Engineer: The target is the Asp23/Gls24 family envelope stress response protein from Erysipelothrix sp.

Target: MAHEYFRSEASKLGSVHITYSVIEHIARIGIEEIEGFVVVDGSFRKGINATVEKGLTKIDIDIKVKYGFNADRIARQIQDRVVRDVRQMADVVVEKVNVNVLGFHFE

Starting binder: DEEKEYKKKMMRKAIKVLQYLIEQIEELEESGDEEGEEEIEALIDFIASMKPKFKKLAEEIQELEKNQ

Backbone model:
């Protein structure tokens, strides 16, 4: 009880950023085993971004799909994996996972 | 079986997450900022919440290996 309340208070003051970063890292690790894409990390925008609006957690993931792989199938695998792993590791319910396919990745 | 492999995969992921959290704590300790102390406490609390779940997971994997 006290730990849950303290995290809520800390989330408002700064731990929200750390908590979001933890959620983003859980998601990044969780999708590593899925083949066929790369996460697109830019200089000004991370490839995985977790936000909370009105108590609802949303995760946006920017990817490029490798040649020979199906974007829709990969997106669904990513969504399923992220929801599951974040729930199990952090006890956070993810309302939505947006997979943004920015293009194709060539070797 | 597939249940055992799933639990092992989750354990490996949990270890990577734990390593990341420890690294973040070390970086914050080096900074010495007052806000860093509150963030360190929050990270420690999160690690504490993770450990019993993954200790139980390790025990479940070990029990499955005994039964197979």
């Amino acid at each position: 009880m006290a730990h849950e309340y303290f995290r809520s208070e800390a989330s408002k003051l700064g731990s929200v950023h750390i908590t979001y970063s933890v959620i983003e890292h859980i998601a990044r690790i969780g999708i590593e085993e899925i083949e066929g894409f790369v996460v697109v990390d830019g200089s000004f925008r991370k490839g995985i971004n977790a936000t909370v609006e009105k108590g609802l957690t949303k995760i946006d993931i920017d990817i490029k799909v490798k040649y020979g792989f199906n974007a829709d199938r990969i997106a669904r695998q990513i969504q399923d994996r992220v929801v599951r792993d974040v729930r199990q590791m952090a006890d956070v319910v993810v309302e939505k996972v947006n997979v943004n396919v920015l293009g194709f990745h060539f070797e | 079986d597939e249940e055992k492999e799933y639990k092992k995969k989750m354990m490996r992921k949990a270890i990577k997450v734990l390593q990341y959290l420890i690294e973040q704590i070390e970086e914050l300790e080096e900074s010495g900022d007052e806000e860093g102390e509150e963030e360190i406490e929050a990270l420690i609390d999160f690690i504490a919440s993770m450990k019993p779940k993954f200790k139980k997971l390790a025990e479940e994997i070990q029990e499955l290996e005994k039964n197979q």

Analyst: Every structure and binding effect here is a computed prediction, not a measurement.

Engineer: How do K16→R and D45→W affect the bound state? Binder K16 lies against target I29 and salt-bridges target E32; D45 has no steady contact.

Analyst: It is predicted to be about unaltered, so the starting binder remains our template. R16 keeps both contacts, probably because it is also long and positive. W45 finds no partner.

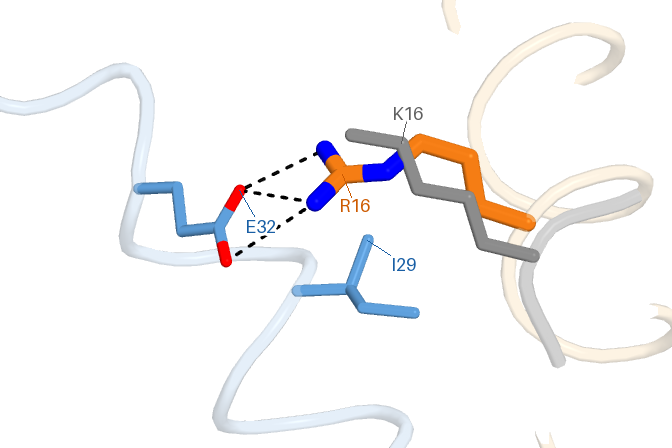
K16→R beside target I29 and E32, with the old side chain gray, the new orange and target residues blue. The close-ups each come from a single predicted structure, whose polar contacts are dashed; the discussion ignores those that don't recur across predictions.

Engineer: Will K16→V, L43→F and F46→M bind worse? Besides K16's bridge, these involve L43, against target I18, and F46, against target V22 and A90.

Analyst: Yes, far worse in the prediction. The binder can't be placed reliably. Valine cannot form the bridge, but any of the three swaps could be responsible.

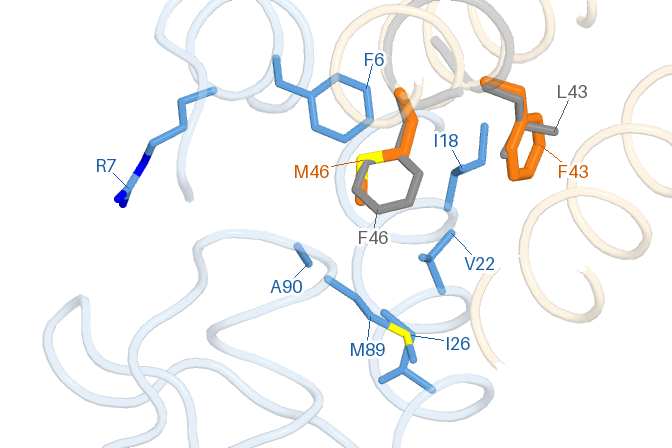
F46→M and L43→F near target I18, V22 and A90.

Engineer: Gain, loss or no change from V17→I and A42→G? V17 rests on target I26; A42 grazes target S15.

Analyst: A predicted loss. I17 reaches target I26 and I29, and G42 brushes target H17, so the contacts don't explain it. Glycine may loosen the binder's second helix.

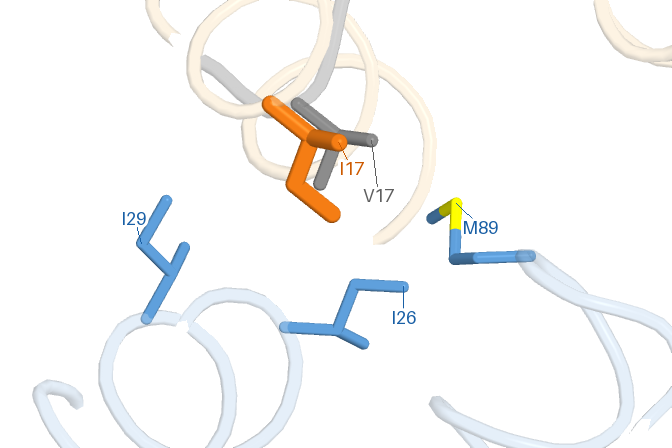
V17→I with target I26, I29 and M89.

Engineer: What do K13→N, K16→H and S49→D do to the complex? K13 touches target I29, G30 and M89 and bridges target E33 and D85, near the target's like-charged R81. K16 bridges target E32; S49 has no steady partner.

Analyst: It is predicted to be greatly destabilised, with no dependable pose. Removing two positive charges facing an acidic patch is a plausible cause.

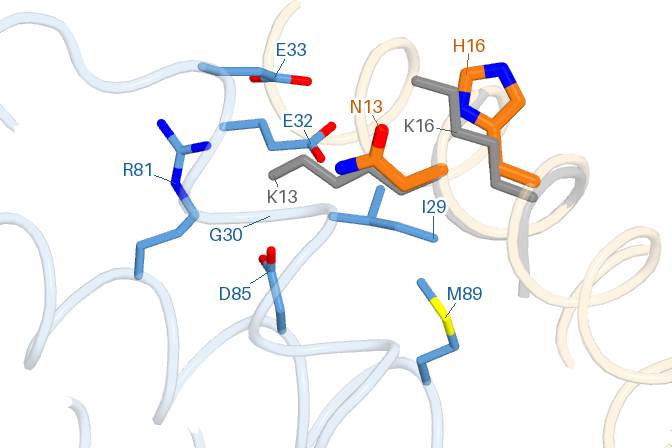
K13→N and K16→H near target E32, E33 and D85.

Engineer: Does a candidate with E41→Y and D45→Q bind worse? Neither original residue steadily touches the target.

Analyst: No, about equally, by prediction. Neither replacement engages the target either, which probably explains it.

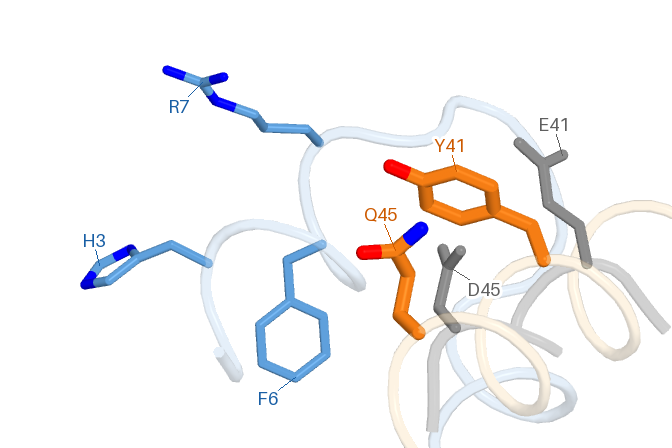
D45→Q and E41→Y with target H3, F6 and R7.

Engineer: Gain, loss or no change from K16→F, D45→R and F54→W? Only K16 has steady contacts, with target I29 and E32.

Analyst: A large computed loss, and the placement becomes uncertain. Losing K16's charge is again a suspect, though two other swaps accompany it.

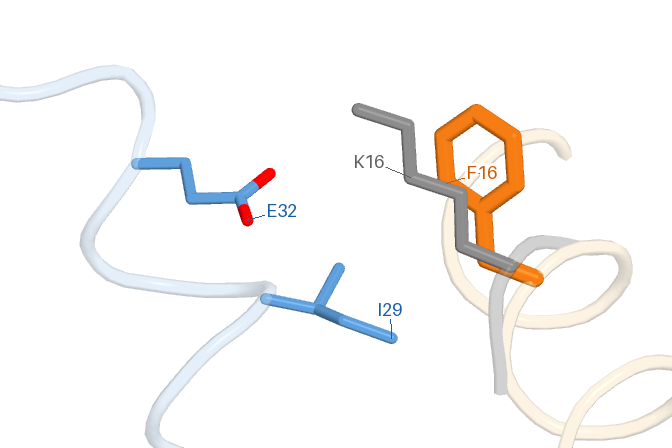
K16→F beside target I29 and E32.

Engineer: How does the bound state respond to L43→V, D45→E and M50→K? L43 meets target I18, D45 is free, and M50 skims target M89.

Analyst: It is modelled as strongly destabilised, without a trustworthy pose. Valine shortens a hydrophobic contact and lysine puts charge near a greasy surface; either might hurt.

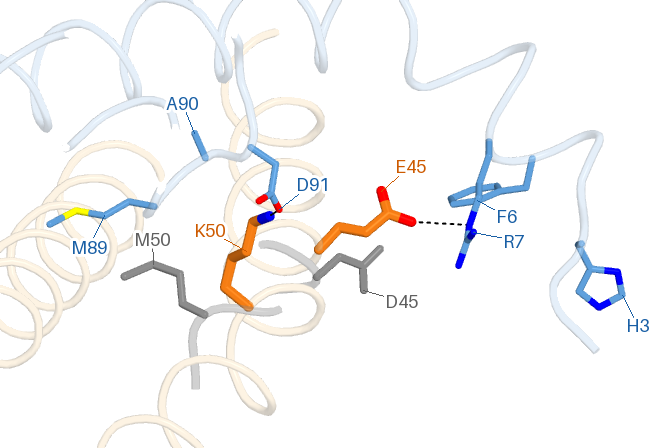
M50→K and D45→E with target R7, M89 and D91.

Engineer: Will K9→N with D45→W bind worse? K9 leans on target E33 and salt-bridges it; D45 holds nothing.

Analyst: No, predicted binding is about equal. N9 hydrogen-bonds to target E33, perhaps standing in for the bridge. W45 stays unengaged, and binder K13 now lies near target R84.

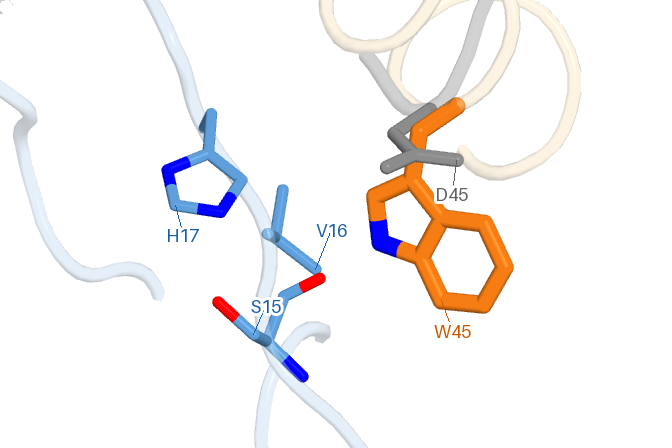
D45→W near target S15, V16 and H17, with the old binder laid onto the new pose.

Engineer: Gain, loss or no change from Y6→F and K9→S? Y6 sits against target R84 and hydrogen-bonds to target Q88; K9 bridges target E33.

Analyst: Essentially no predicted change. F6 keeps only the R84 contact, S9 loses touch, and binder K13 again nears target R84. Both lost polar links look dispensable.

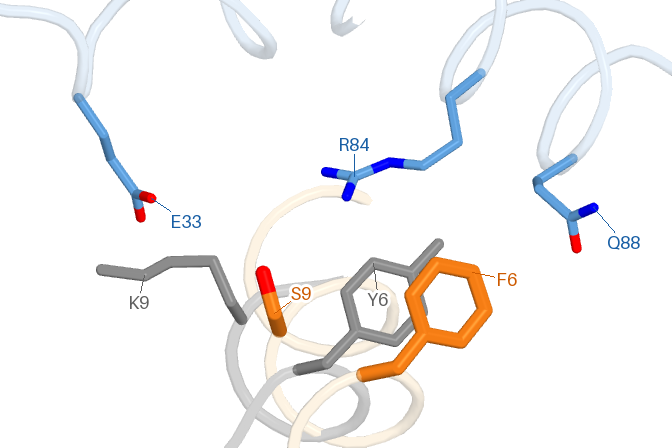
Y6→F and K9→S with target E33, R84 and Q88.

Engineer: How would you characterise Y20→P, L43→V and F46→D? Y20 hydrogen-bonds to target S21 and rests on target H25. L43 and F46 cover target I18, V22 and A90.

Analyst: The predicted complex is severely destabilised, with no settled arrangement. Proline can break a helix and aspartate suits hydrophobic surfaces poorly, but their effects can't be separated here.

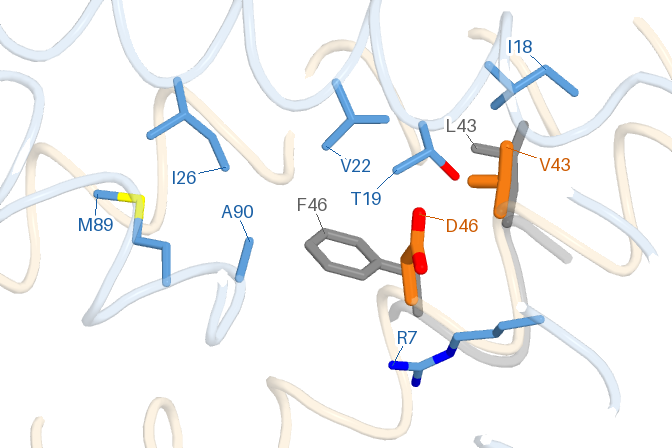
F46→D and L43→V near target I18, V22 and A90, with the variant laid onto the earlier design's pose.

Engineer: Is K13→Q with L43→F and D45→W going to bind worse? K13 bridges target E33 and D85, L43 touches target I18, and D45 is free.

Analyst: Yes, predicted binding is far worse, and no reliable pose emerges. Neutral glutamine cannot replace those bridges, which may be the reason.

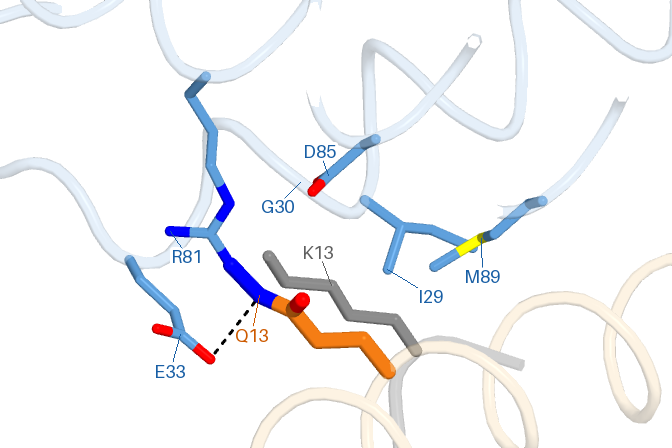
K13→Q among target I29, E33, D85 and M89.

Engineer: Gain, loss or no change from Y20→W and L43→F? Y20 contacts target S21 and H25; L43 contacts target I18.

Analyst: A large predicted gain, and this candidate becomes the template. W20 spreads over target S21, V22 and H25, hydrogen-bonding to the histidine. F43 meets target V22 as binder L21 recedes from it, and binder K53 hydrogen-bonds to target M89's backbone. Tryptophan's broader ring plausibly covers this helix better, though neither swap is isolated.

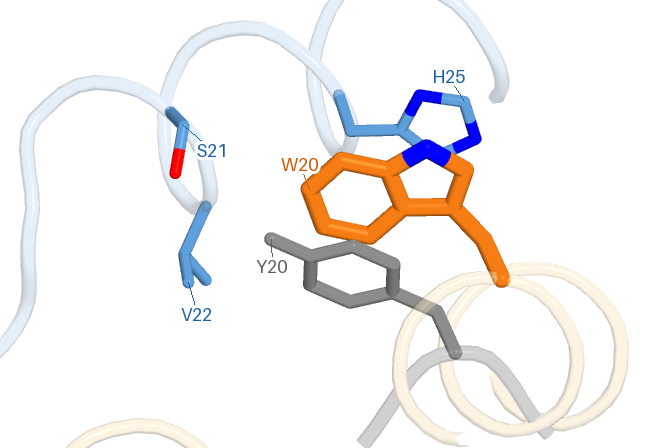
Y20→W with target S21, V22 and H25.

Engineer: What is the impact of E39→M and M50→L? In this template, E39 grazes target S21 and M50 has no steady contact.

Analyst: The modelled bound state is about as stable, so the template stays. M39 only brushes target T19, and L50 target M89, probably too lightly to matter. Binder K53 adds a hydrogen bond to target Q88's backbone.

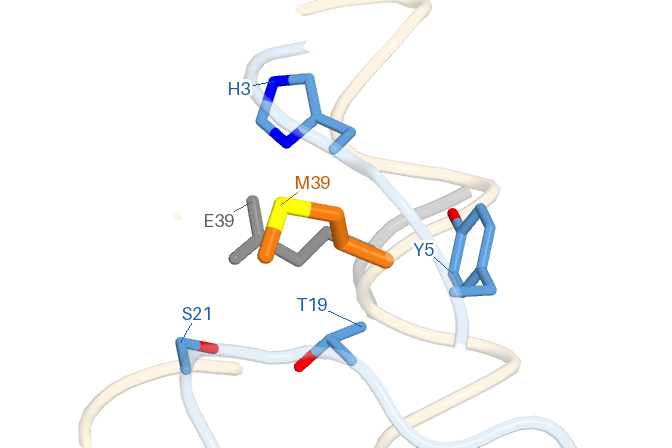
E39→M near target T19 and S21.

Engineer: Will W20→R with D45→Y bind worse? W20 covers target S21, V22 and H25; D45 skims target V16.

Analyst: Yes, far worse, as computed. R20 only grazes target H25, I29 and E32, Y45 is unengaged, and binder K13 leaves target I29. New contacts from binder A14, L21 and Q24 apparently can't make up for the missing ring.

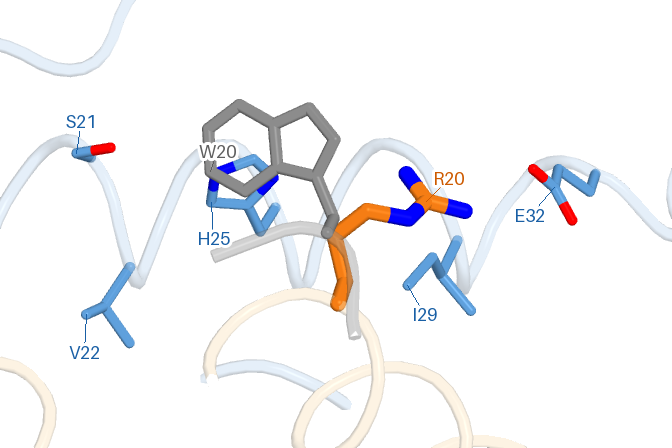
W20→R with target S21, V22, H25, I29 and E32.

Engineer: Gain, loss or no change from K13→W and L21→M? K13 still bridges target E33 and D85; L21 just reaches target V22.

Analyst: A large predicted loss. W13 touches target I29, E33, R81, D85 and M89 and hydrogen-bonds to E33, while M21 stays marginal. But the salt bridges from binder positions 9, 13 and 16 all vanish, suggesting that bulk can't replace charge pairing here.

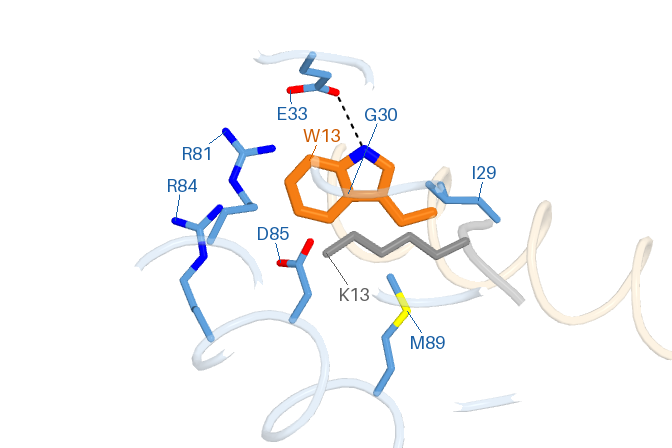
K13→W among target I29, E33, R81, D85 and M89.

Engineer: And how does the complex fare with K13→E and L21→T, starting from those same contacts?

Analyst: It is predicted to be destabilised. E13 retains target I29 but faces the target's negative E33 and D85, so repulsion is likely. T21 loses contact, binder K9 nears target R81, and binder M50 settles against target M89.

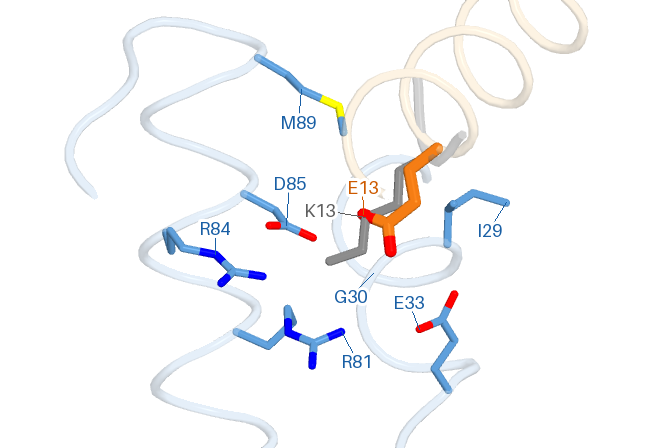
K13→E with target I29, E33 and D85.

Engineer: Does a candidate with K4→L, E39→M and F43→L bind worse? K4 is free, E39 grazes target S21, and F43 rests on target V22.

Analyst: No, it is predicted to bind better, and becomes the template. M39 and L43 both meet target I18, binder V17 gains target M89, and L4 stays unengaged. E39→M brought no gain alongside M50→L, so it may need L43 to form a hydrophobic cluster. Improving without F43 also points to W20 as the source of the earlier gain.

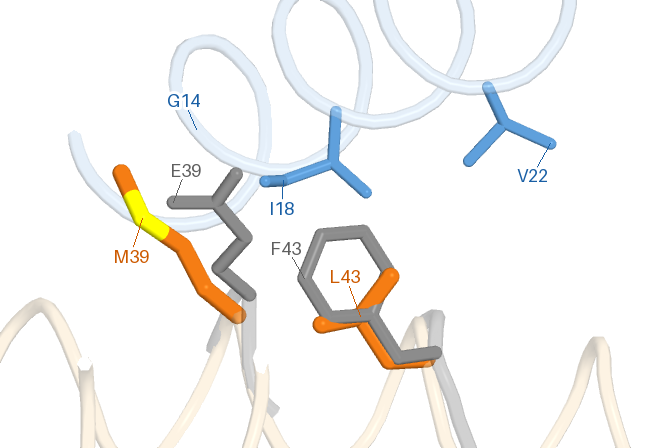
E39→M and F43→L near target G14, I18 and V22, with the old binder laid onto the new pose.

Engineer: Gain, loss or no change from E38→D and I44→N? E38 lies against target S11, hydrogen-bonding to its side chain and backbone; I44 has no steady partner.

Analyst: No real predicted change, so the template stays. The shorter D38 only brushes target R7, and N44 is free. The bonds to target S11 seem to contribute little.

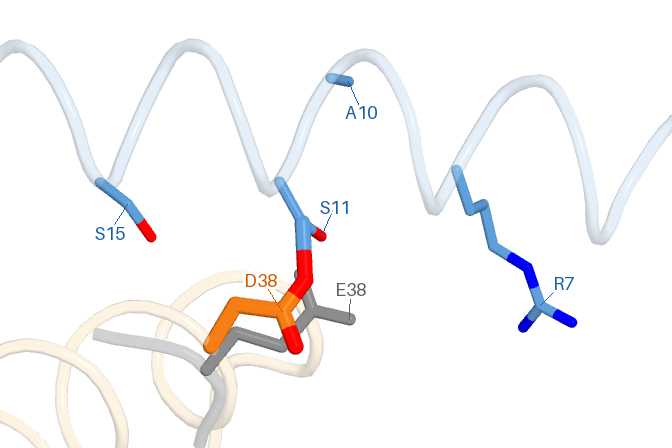
E38→D with target R7, A10, S11 and S15.

Engineer: Which design is best overall?

Analyst: The one carrying K4→L, Y20→W and E39→M, with leucine restored at 43. It is predicted to bind far better than the start, with a confidently modelled interface.

Final binder: DEELEYKKKMMRKAIKVLQWLIEQIEELEESGDEEGEEMIEALIDFIASMKPKFKKLAEEIQELEKNQ

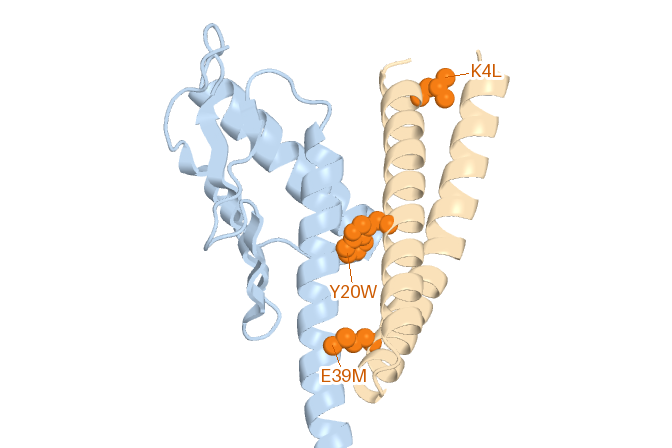
The final complex, with the target pale blue, the binder pale orange and side chains that differ from the start as orange spheres.

Engineer: What does this target want from a binder?

Analyst: The swaps come in groups, so individual roles are inferred. On the binder's first helix, the predictions favor long, positive side chains: lysine at 13 and lysine or arginine at 16, lying across target I29 towards the target's acidic E32, E33 and D85. They also favor tryptophan at 20, over target S21, V22 and H25.

Hydrophobic side chains supply much of the rest: binder M39 and L43 on target I18, F46 on target V22 and A90, and M10, V17 and F54 around target M89. Binder K53 adds a salt bridge to target D91. Binder positions 6, 9, 38, 41, 44 and 45 appear more tolerant.

The predictions disfavor candidates that remove positive charge at 13 or 16, lose the ring at 20, put charge at 46 or 50, or introduce proline or glycine within the helices.